Editing an antibody Fv against MIC13, round by round

The target is MICOS complex subunit MIC13, from Gnathostomata, whose residues are written without a prefix: MNSSFPPLQNVEVSVWVTVLAVIWLHTTCVDQREEWELLEKKAVSWIRAKAGSSLGEIVRAGNELLKSSVDPKVFGL
The starting antibody Fv is the first template, its residues numbered sequentially along each chain and prefixed H: (heavy) or L: (light): VH: QVQLKESGPGLVAPSQSLSITCTVSGFSLSDHNMNWVRQPPGKGLEWLGMIQNNGNTYYNSALKSRLSISKDNSKSQVFLKMNSLHTDDTARYYCARASPFSFKYWGQGTTLTVSS VL: DIQMTQSPASLSASVGETVTITCRASGNIENFLAWYQQKQGKSPQLLVYYAKLLKDGVPSRFSGSGSGTQYSLKINSLQPEDFGSYYCQHMYQWPLTFGGGTKLEIK

Computed backbone of the complex, before any changes:
Amino acid sequence: MNSSFPPLQNVEVSVWVTVLAVIWLHTTCVDQREEWELLEKKAVSWIRAKAGSSLGEIVRAGNELLKSSVDPKVFGL
Amino acid sequence: QVQLKESGPGLVAPSQSLSITCTVSGFSLSDHNMNWVRQPPGKGLEWLGMIQNNGNTYYNSALKSRLSISKDNSKSQVFLKMNSLHTDDTARYYCARASPFSFKYWGQGTTLTVSS
Amino acid sequence: DIQMTQSPASLSASVGETVTITCRASGNIENFLAWYQQKQGKSPQLLVYYAKLLKDGVPSRFSGSGSGTQYSLKINSLQPEDFGSYYCQHMYQWPLTFGGGTKLEIK
Repeated sequence: MNSSFPPLQNVEVSVWVTVLAVIWLHTTCVDQREEWELLEKKAVSWIRAKAGSSLGEIVRAGNELLKSSVDPKVFGL
Repeated sequence: QVQLKESGPGLVAPSQSLSITCTVSGFSLSDHNMNWVRQPPGKGLEWLGMIQNNGNTYYNSALKSRLSISKDNSKSQVFLKMNSLHTDDTARYYCARASPFSFKYWGQGTTLTVSS
Repeated sequence: DIQMTQSPASLSASVGETVTITCRASGNIENFLAWYQQKQGKSPQLLVYYAKLLKDGVPSRFSGSGSGTQYSLKINSLQPEDFGSYYCQHMYQWPLTFGGGTKLEIK
């Protein structure tokens, strides 16, 4: 198991993993957007509520980890 | 807006106990992890421990037997207690608020001198 | 415990020069590393998080790099306000540890 989540986070591990999953969908599964669009919308609403003001830093770190450049607007930023 | 301020006794005798308070404003302690860091005069930074938003604590392994971190969310206060003080515990003591990947907000620090 | 070995311990440089400070971790920390600047008599201030990401408002002459066990902070075109002490810190696992610091002095 990769323990990539820092112990300093003031958000739960599930928030970090969900941000990574959304980035993954937008970079890897674009052709199947209609299949995941509703789930992604629910996930984004949930991580916005949970992460609050920390979401920007989490998204930037997620893009860095996955070597992606998903627009922060996907997360409502 | 986010503010952290440490307060403590300033001067304490060896073998006694330290109690330092970090008073915060601009955020809720139920939403953020808080850390204690110290710096002896002319030396580097040393992490002492953390209290998580849920109250769980983690400590520097070398100091764990002497440290206790607690908080009172309703008073917006975090407490550091350290027993059996030695002159080597002379330092500036900081509280810091965790961000996902850093300590982004720091207090000004309060100086503790341990001397007879 | 993961130890952070920071070098050099002190460094003298002139305004306009480029300097590099390094930190080596005793184990892989997966970019969970921050850099702080501390001016004389002041609290530490965050410069870089997640090894490479600049805190908002930090000048672009600062850059973080590295992966695995080796990390660096580079300061291009030093300015008078850049002199002070610099610390790395990992937050990969408990306990959290700081590097020993680098004192950057004007030559």
Every structure and outcome below is computed, not measured, and real binding may differ.

Round 1. Take F to S at position H:101, F to N at H:103 and Y to N at L:49. Is the triple variant a weaker or stronger partner for the target?
Result: Much weaker, the prediction says, so the template stays. In the template, H:F101 sits against target W16, I58 and A61, while L:Y49 lies on E57 and hydrogen-bonds to R60. H:F103 has no steady contact. The variant's placement is too uncertain to read new contacts. Losing two aromatic contact residues may be the reason, though the edits aren't separated.

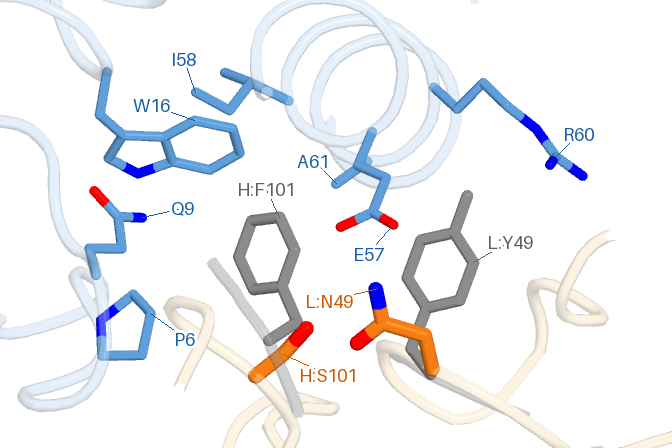
H:F101S and L:Y49N laid onto the earlier design's pose, with old side chains gray, new ones orange and target residues, including W16, E57 and R60, blue. The close-ups each come from a single predicted structure, whose polar contacts are dashed; the text counts only contacts that most of the models share.

Round 2. Now N to R at position H:33, P to V at H:100 and F to S at H:101. Do these edits confer improved recognition of the target?
Result: No, predicted recognition worsens greatly, and the template is kept. H:N33 only brushes target Q9 and N10, H:P100 rests on S54 and I58, and H:F101 fills the space by W16, I58 and A61. Again the variant has no trustworthy placement. Small, polar serine is a poor stand-in for phenylalanine there, which may contribute, but three edits came together.

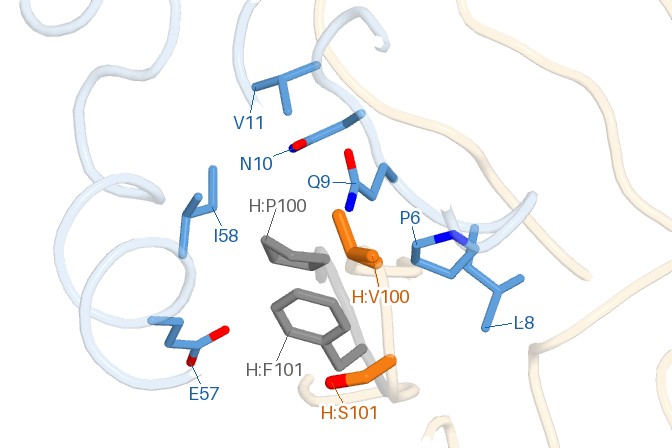
H:P100V and H:F101S laid onto the earlier design's pose, near target residues L8, E57 and I58.

Round 3. Consider A to S at position H:98, F to Y at L:32 and M to V at L:91. Would this variant be preferred over the template for engaging the target?
Result: No; neither is predicted to bind better, so the template stands. Yet the contacts change. H:S98 hydrogen-bonds to the backbone of target L8, L:Y32 hydrogen-bonds to N2 and to the backbone of S4, and L:V91 rests on L8. Meanwhile L:D56 loses its salt bridge with R60. Perhaps the gains and that loss offset each other.

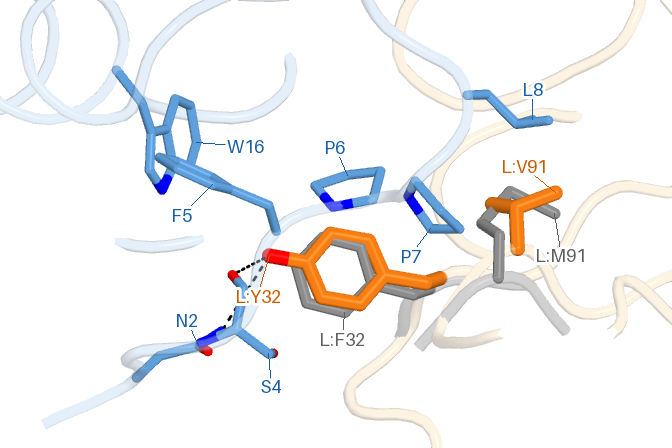
L:F32Y and L:M91V beside target residues N2, S4, P6 and L8.

Round 4. A single edit: Q to G at position H:52. Is this a worse binder than the template?
Result: No, it is predicted to bind better, and it becomes the new template. Neither H:Q52 nor H:G52 steadily contacts the target. The one listed gain is elsewhere, where L:M91 now rests on target Q9. The contacts don't really explain the improvement.

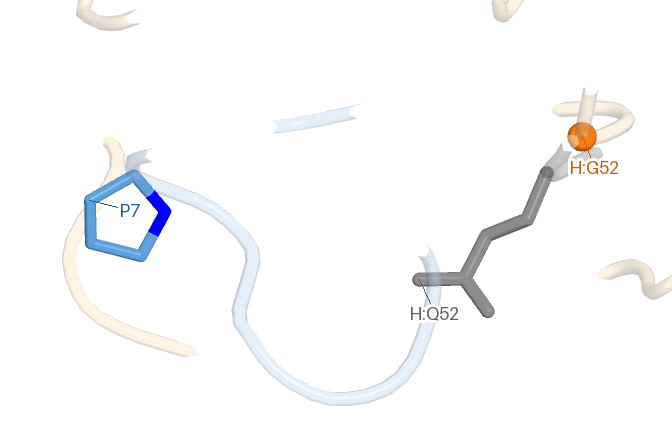
H:Q52G, with target residue P7 drawn.

Round 5. I'm planning to introduce P to F at position H:100, F to L at H:101 and Y to E at L:92. What happens to binding?
Result: Predicted binding falls sharply, and the template is unchanged. H:F100 spreads over target V11, W16, E57, I58 and A61, but H:L101 keeps only P7, where H:F101 had also reached L8, W16, I58 and A61. L:E92, like L:Y92, makes only slight contact. A bulky ring at H:100 apparently doesn't make up for the combined changes.

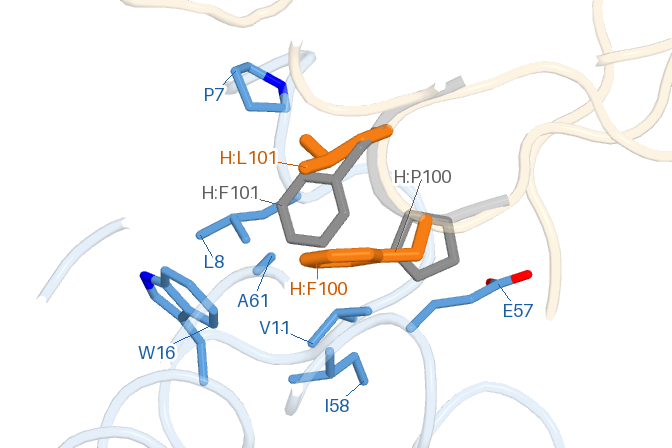
H:P100F and H:F101L among target residues P7, W16, I58 and A61.

Round 6. Next, L to M at position L:96. Is the variant a weaker or stronger partner for the target?
Result: Weaker, by prediction, so the template holds. L:L96 grazes target P6 and Q9; L:M96 lies more firmly on Q9. But the whole pose shifts, and H:N33 loses its hydrogen bond to Q9 while H:P100 leaves L8. The longer side chain may disturb its surroundings more than its own contact helps.

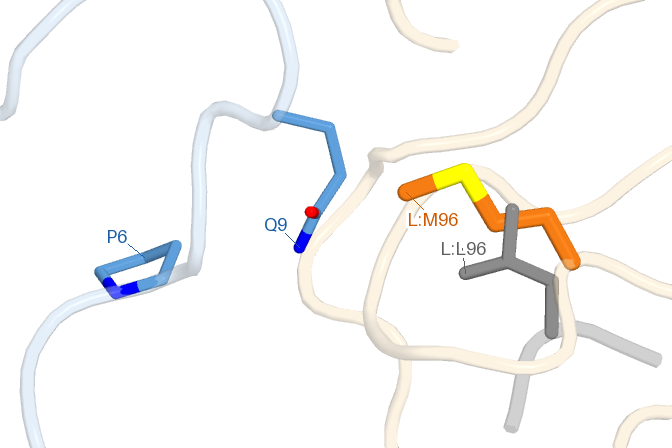
L:L96M beside target residues P6 and Q9.

Round 7. Same position, different residue: L to F at L:96. Does it confer improved recognition of the target?
Result: No, recognition is predicted to worsen, and the template remains. L:F96 only grazes target N10. The pose shifts again: L:F32 and L:Y92 gain contact with P6, while H:N33 loses its hydrogen bond to Q9 and its packing against N10. As with methionine, a side chain of different shape may upset the fit.

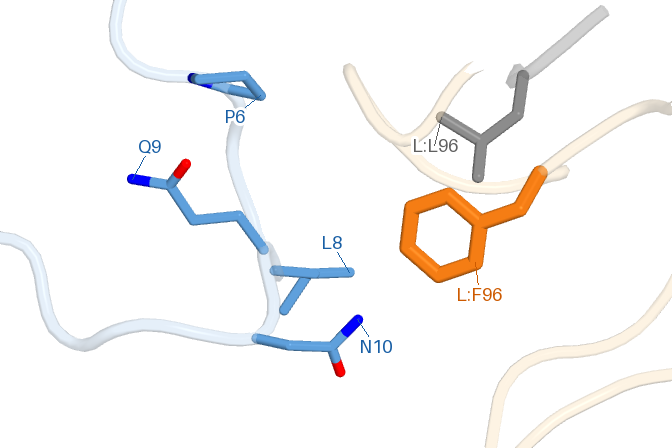
L:L96F near target residues P6, L8, Q9 and N10.

Round 8. Take K to D at position H:104, Y to R at L:92 and Q to S at L:93. Would this variant be preferred over the template?
Result: No; the two are predicted to bind about equally, so nothing is carried forward. H:K104 gives up a salt bridge with target E57, and H:D104 has no steady contact. L:R92 gains a hydrogen bond to the backbone of S4 and lies against P6. L:S93, like L:Q93, just grazes P6. The new contacts may balance the lost charge pair.

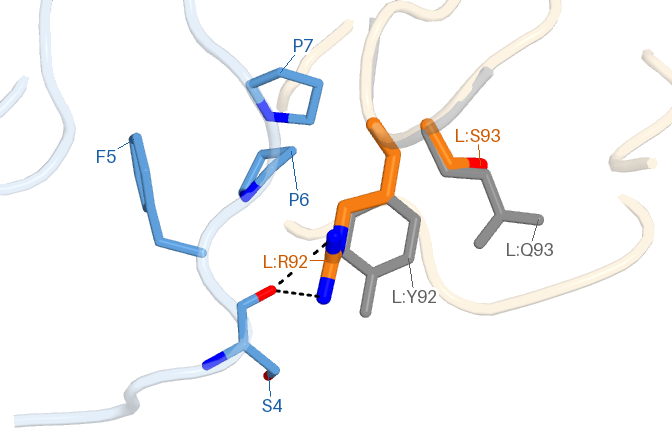
L:Y92R and L:Q93S near target residues S4, F5, P6 and P7.

Round 9. Y to F at position L:50 removes one hydroxyl group. Is this a worse binder than the template?
Result: Yes, it is predicted to bind worse, and the template stays. Both side chains rest on target A61, E64 and L65, so the local contacts don't explain the drop. The pose does shift, and H:P100 loses L8. The missing hydroxyl may matter, but no hydrogen bond from it is seen in the template.

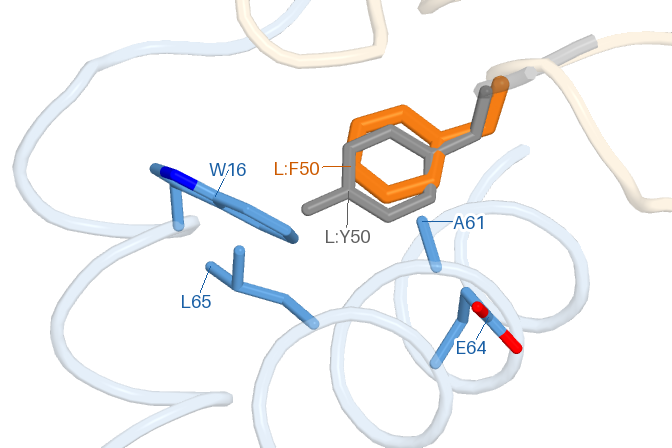
L:Y50F against target residues A61, E64 and L65.

Round 10. I'm planning to introduce N to K at position H:53, K to D at H:104 and Y to R at L:92. What happens to binding?
Result: Predicted binding increases, and all three edits enter the new template. H:K53 hydrogen-bonds to the backbone of target Q9, where H:N53 only brushed N2 and N10. H:D104 replaces a salt bridge with E57 by a nearby like charge, and L:R92 makes slight contact with S4 and P7. The pose shifts, and H:S99 now hydrogen-bonds to E57. The new polar contacts may help, but no single edit can be credited.

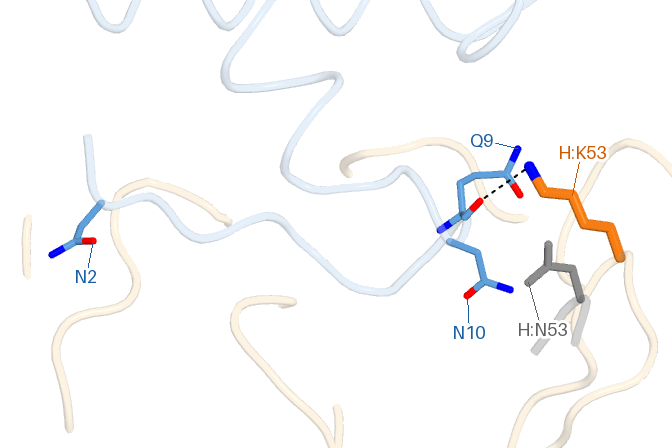
H:N53K near target residues N2, Q9 and N10.

Round 11. Now S to L at position H:99, F to W at L:32 and L to Y at L:96. Is the variant a weaker or stronger partner for the target?
Result: Much weaker, by prediction, and the template stands. H:L99 lies on target S54 and E57 but loses the hydrogen bond that H:S99 made to E57. L:W32 keeps F5 and P6, while L:Y96 trades packing on L8 for a hydrogen bond to N10. Leucine's side chain cannot hydrogen-bond, a possible part of the loss.

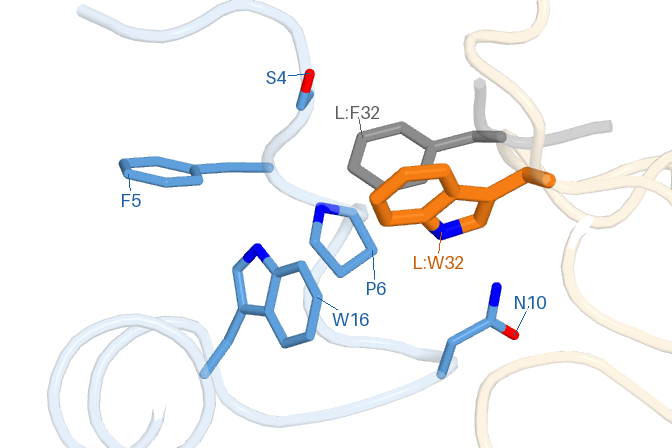
L:F32W beside target residues F5 and P6.

Round 12. Consider K to Y at position L:52, M to V at L:91 and W to L at L:94. Do these edits confer improved recognition?
Result: Yes, predicted recognition improves, and all three are carried forward. L:K52 had a salt bridge with target E64 but also sat near the like-charged K67; L:Y52 simply rests on E64. L:V91 keeps P6 and L8, and L:L94 keeps P7. Relief from the K67 charge may help, though the edits are not separated.

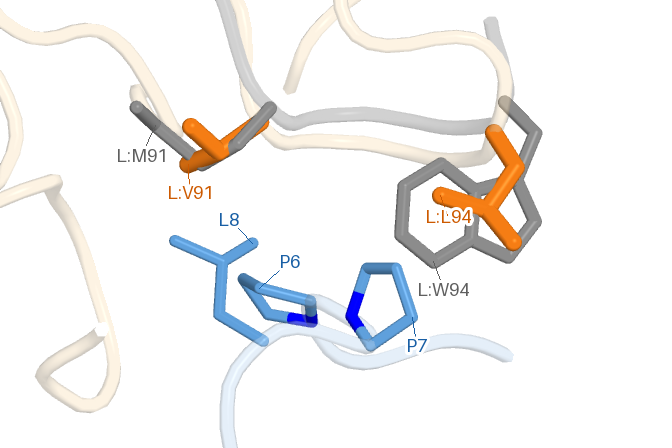
L:M91V and L:W94L near target residues P6, P7 and L8.

Round 13. Next, S to E at position H:99, S to N at H:102 and R to K at L:92. Would this variant be preferred over the template?
Result: No, the template is predicted to bind far better and is retained. There, H:S99 hydrogen-bonds to target E57, L:R92 hydrogen-bonds to S4, and H:S102 brushes L8. The variant's placement is unreliable. A glutamate at H:99 would bring negative charge towards E57, one plausible problem among three edits.

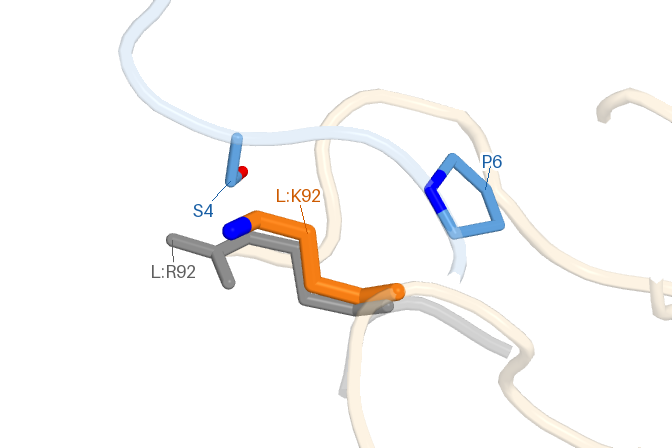
L:R92K laid onto the earlier design's pose, near target residues S4 and P6.

Round 14. One edit: F to H at position H:101. Is this a worse binder than the template?
Result: Yes, it is predicted to bind far worse, and the template stays. H:F101 touches target F5, P6, E57, I58 and A61; the histidine variant has no dependable placement. Histidine is also a ring, but a more polar one, which may suit this largely greasy site poorly.

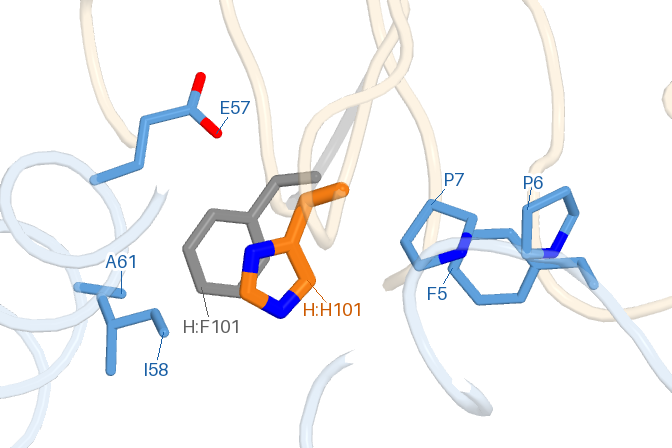
H:F101H among target residues F5, P6, I58 and A61.

Round 15. I'm planning to introduce Y to K at position L:52, L to I at L:53 and V to T at L:91. What happens to binding?
Result: Predicted binding drops sharply, so the template is kept. L:K52 regains its salt bridge with target E64, and its unfavorable neighbor K67. L:I53 keeps R60 and A61 but loses E64, L:T91 keeps L8 but loses P6, and H:F101 also leaves P6. Thinner packing may outweigh the salt bridge.

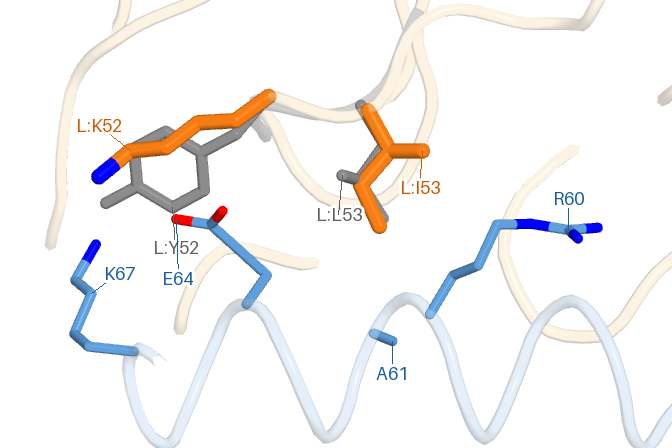
L:Y52K and L:L53I near target residues R60, A61, E64 and K67.

Round 16. A single edit again: H to S at position H:32. Is the variant a weaker or stronger partner?
Result: Much weaker, the model predicts, and the template holds. H:H32 hydrogen-bonds to target Q9; H:S32 only brushes N10. H:K53 gains a hydrogen bond to the backbone of N10, but the backbones of H:D31 and H:N33 lose theirs to Q9. Serine may be too short to replace the histidine.

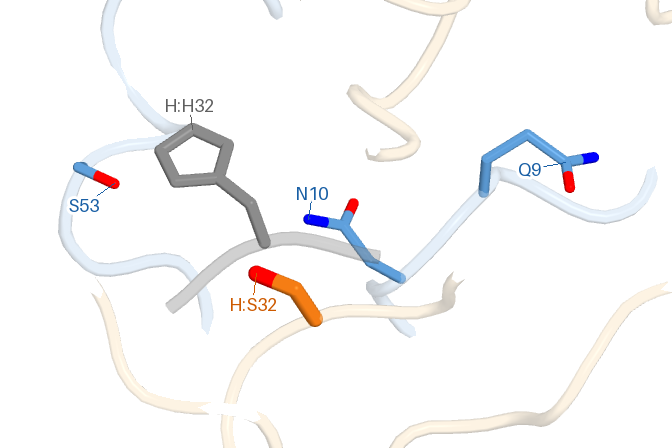
H:H32S near target residues Q9, N10 and S53.

Round 17. Take S to M at position H:99, F to L at H:101 and F to L at L:32. Do these edits confer improved recognition?
Result: No, predicted recognition worsens greatly, and the template is unchanged. It has H:S99 hydrogen-bonded to target E57, H:F101 over F5, P6, E57, I58 and A61, and L:F32 on F5 and P6. The variant's placement can't be trusted. Removing two aromatic rings and a hydrogen-bonding side chain may be too much at once.

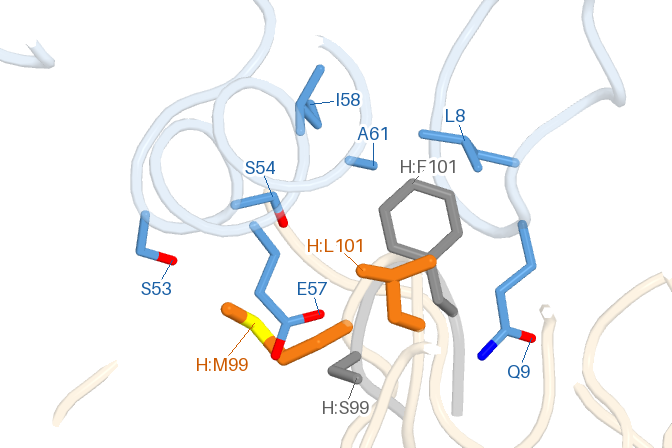
H:S99M and H:F101L near target residues S54, E57, I58 and A61.

Round 18. Finally, H to Y at position H:32, Y to D at L:49 and Q to V at L:93. Would this variant be preferred over the template?
Result: No, the template is predicted to bind far better. H:Y32 only brushes target Q9 and S53, losing the histidine's hydrogen bond. L:D49 loses the hydrogen bond to R60 and sits near like-charged E57, while L:V93 still just grazes P7. That repulsion may contribute, but the edits are not separated.

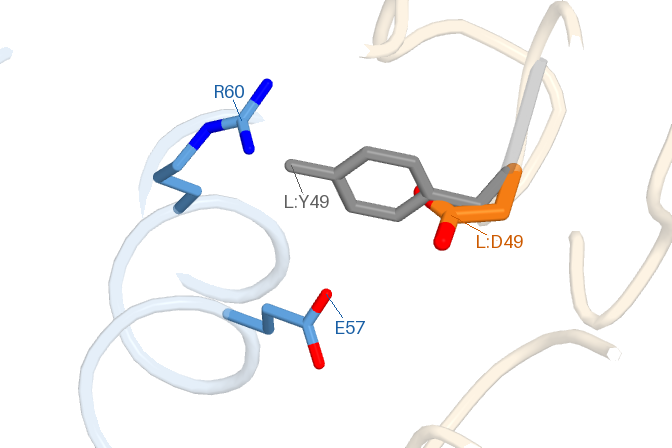
L:Y49D beside target residues E57 and R60.

The best design is therefore the template from round 12, predicted to bind far better than the start: VH: QVQLKESGPGLVAPSQSLSITCTVSGFSLSDHNMNWVRQPPGKGLEWLGMIGKNGNTYYNSALKSRLSISKDNSKSQVFLKMNSLHTDDTARYYCARASPFSFDYWGQGTTLTVSS VL: DIQMTQSPASLSASVGETVTITCRASGNIENFLAWYQQKQGKSPQLLVYYAYLLKDGVPSRFSGSGSGTQYSLKINSLQPEDFGSYYCQHVRQLPLTFGGGTKLEIK

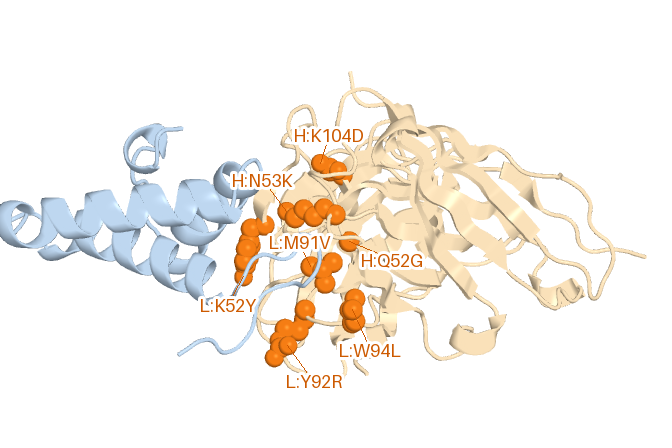
The whole final complex, with the target pale blue, the binder pale orange and the side chains changed from the start shown as orange spheres.

What, then, does this target want from a binder? The predictions favor a large, greasy aromatic at H:101, against F5, P6, I58 and A61. Histidine alone fails there, and serine and leucine fail in company. They also favor histidine at H:32, facing Q9; serine alone is much worse, and tyrosine fares badly among other edits. At L:96, keep leucine: methionine and phenylalanine each weaken the design. At L:50, keep tyrosine, even though its contacts don't say why.

Other lessons are less certain, because edits came together. Small, polar serine at H:99 seems to suit E57, and every group containing leucine, glutamate or methionine there does much worse. Tyrosine at L:49, proline at H:100 and leucine at L:53 also look worth keeping. Lysine at H:53, arginine at L:92, and tyrosine at L:52 with valine at L:91 and leucine at L:94 all arrive in improving groups. Glycine at H:52 helps by itself, without touching the target.

Avoid trimming the aromatic contacts, and be wary of new negative charge near E57. That caution isn't absolute: aspartate at H:104 sits near E57 in the best design. Nor does a salt bridge guarantee a gain, as lysine at L:52 suggests.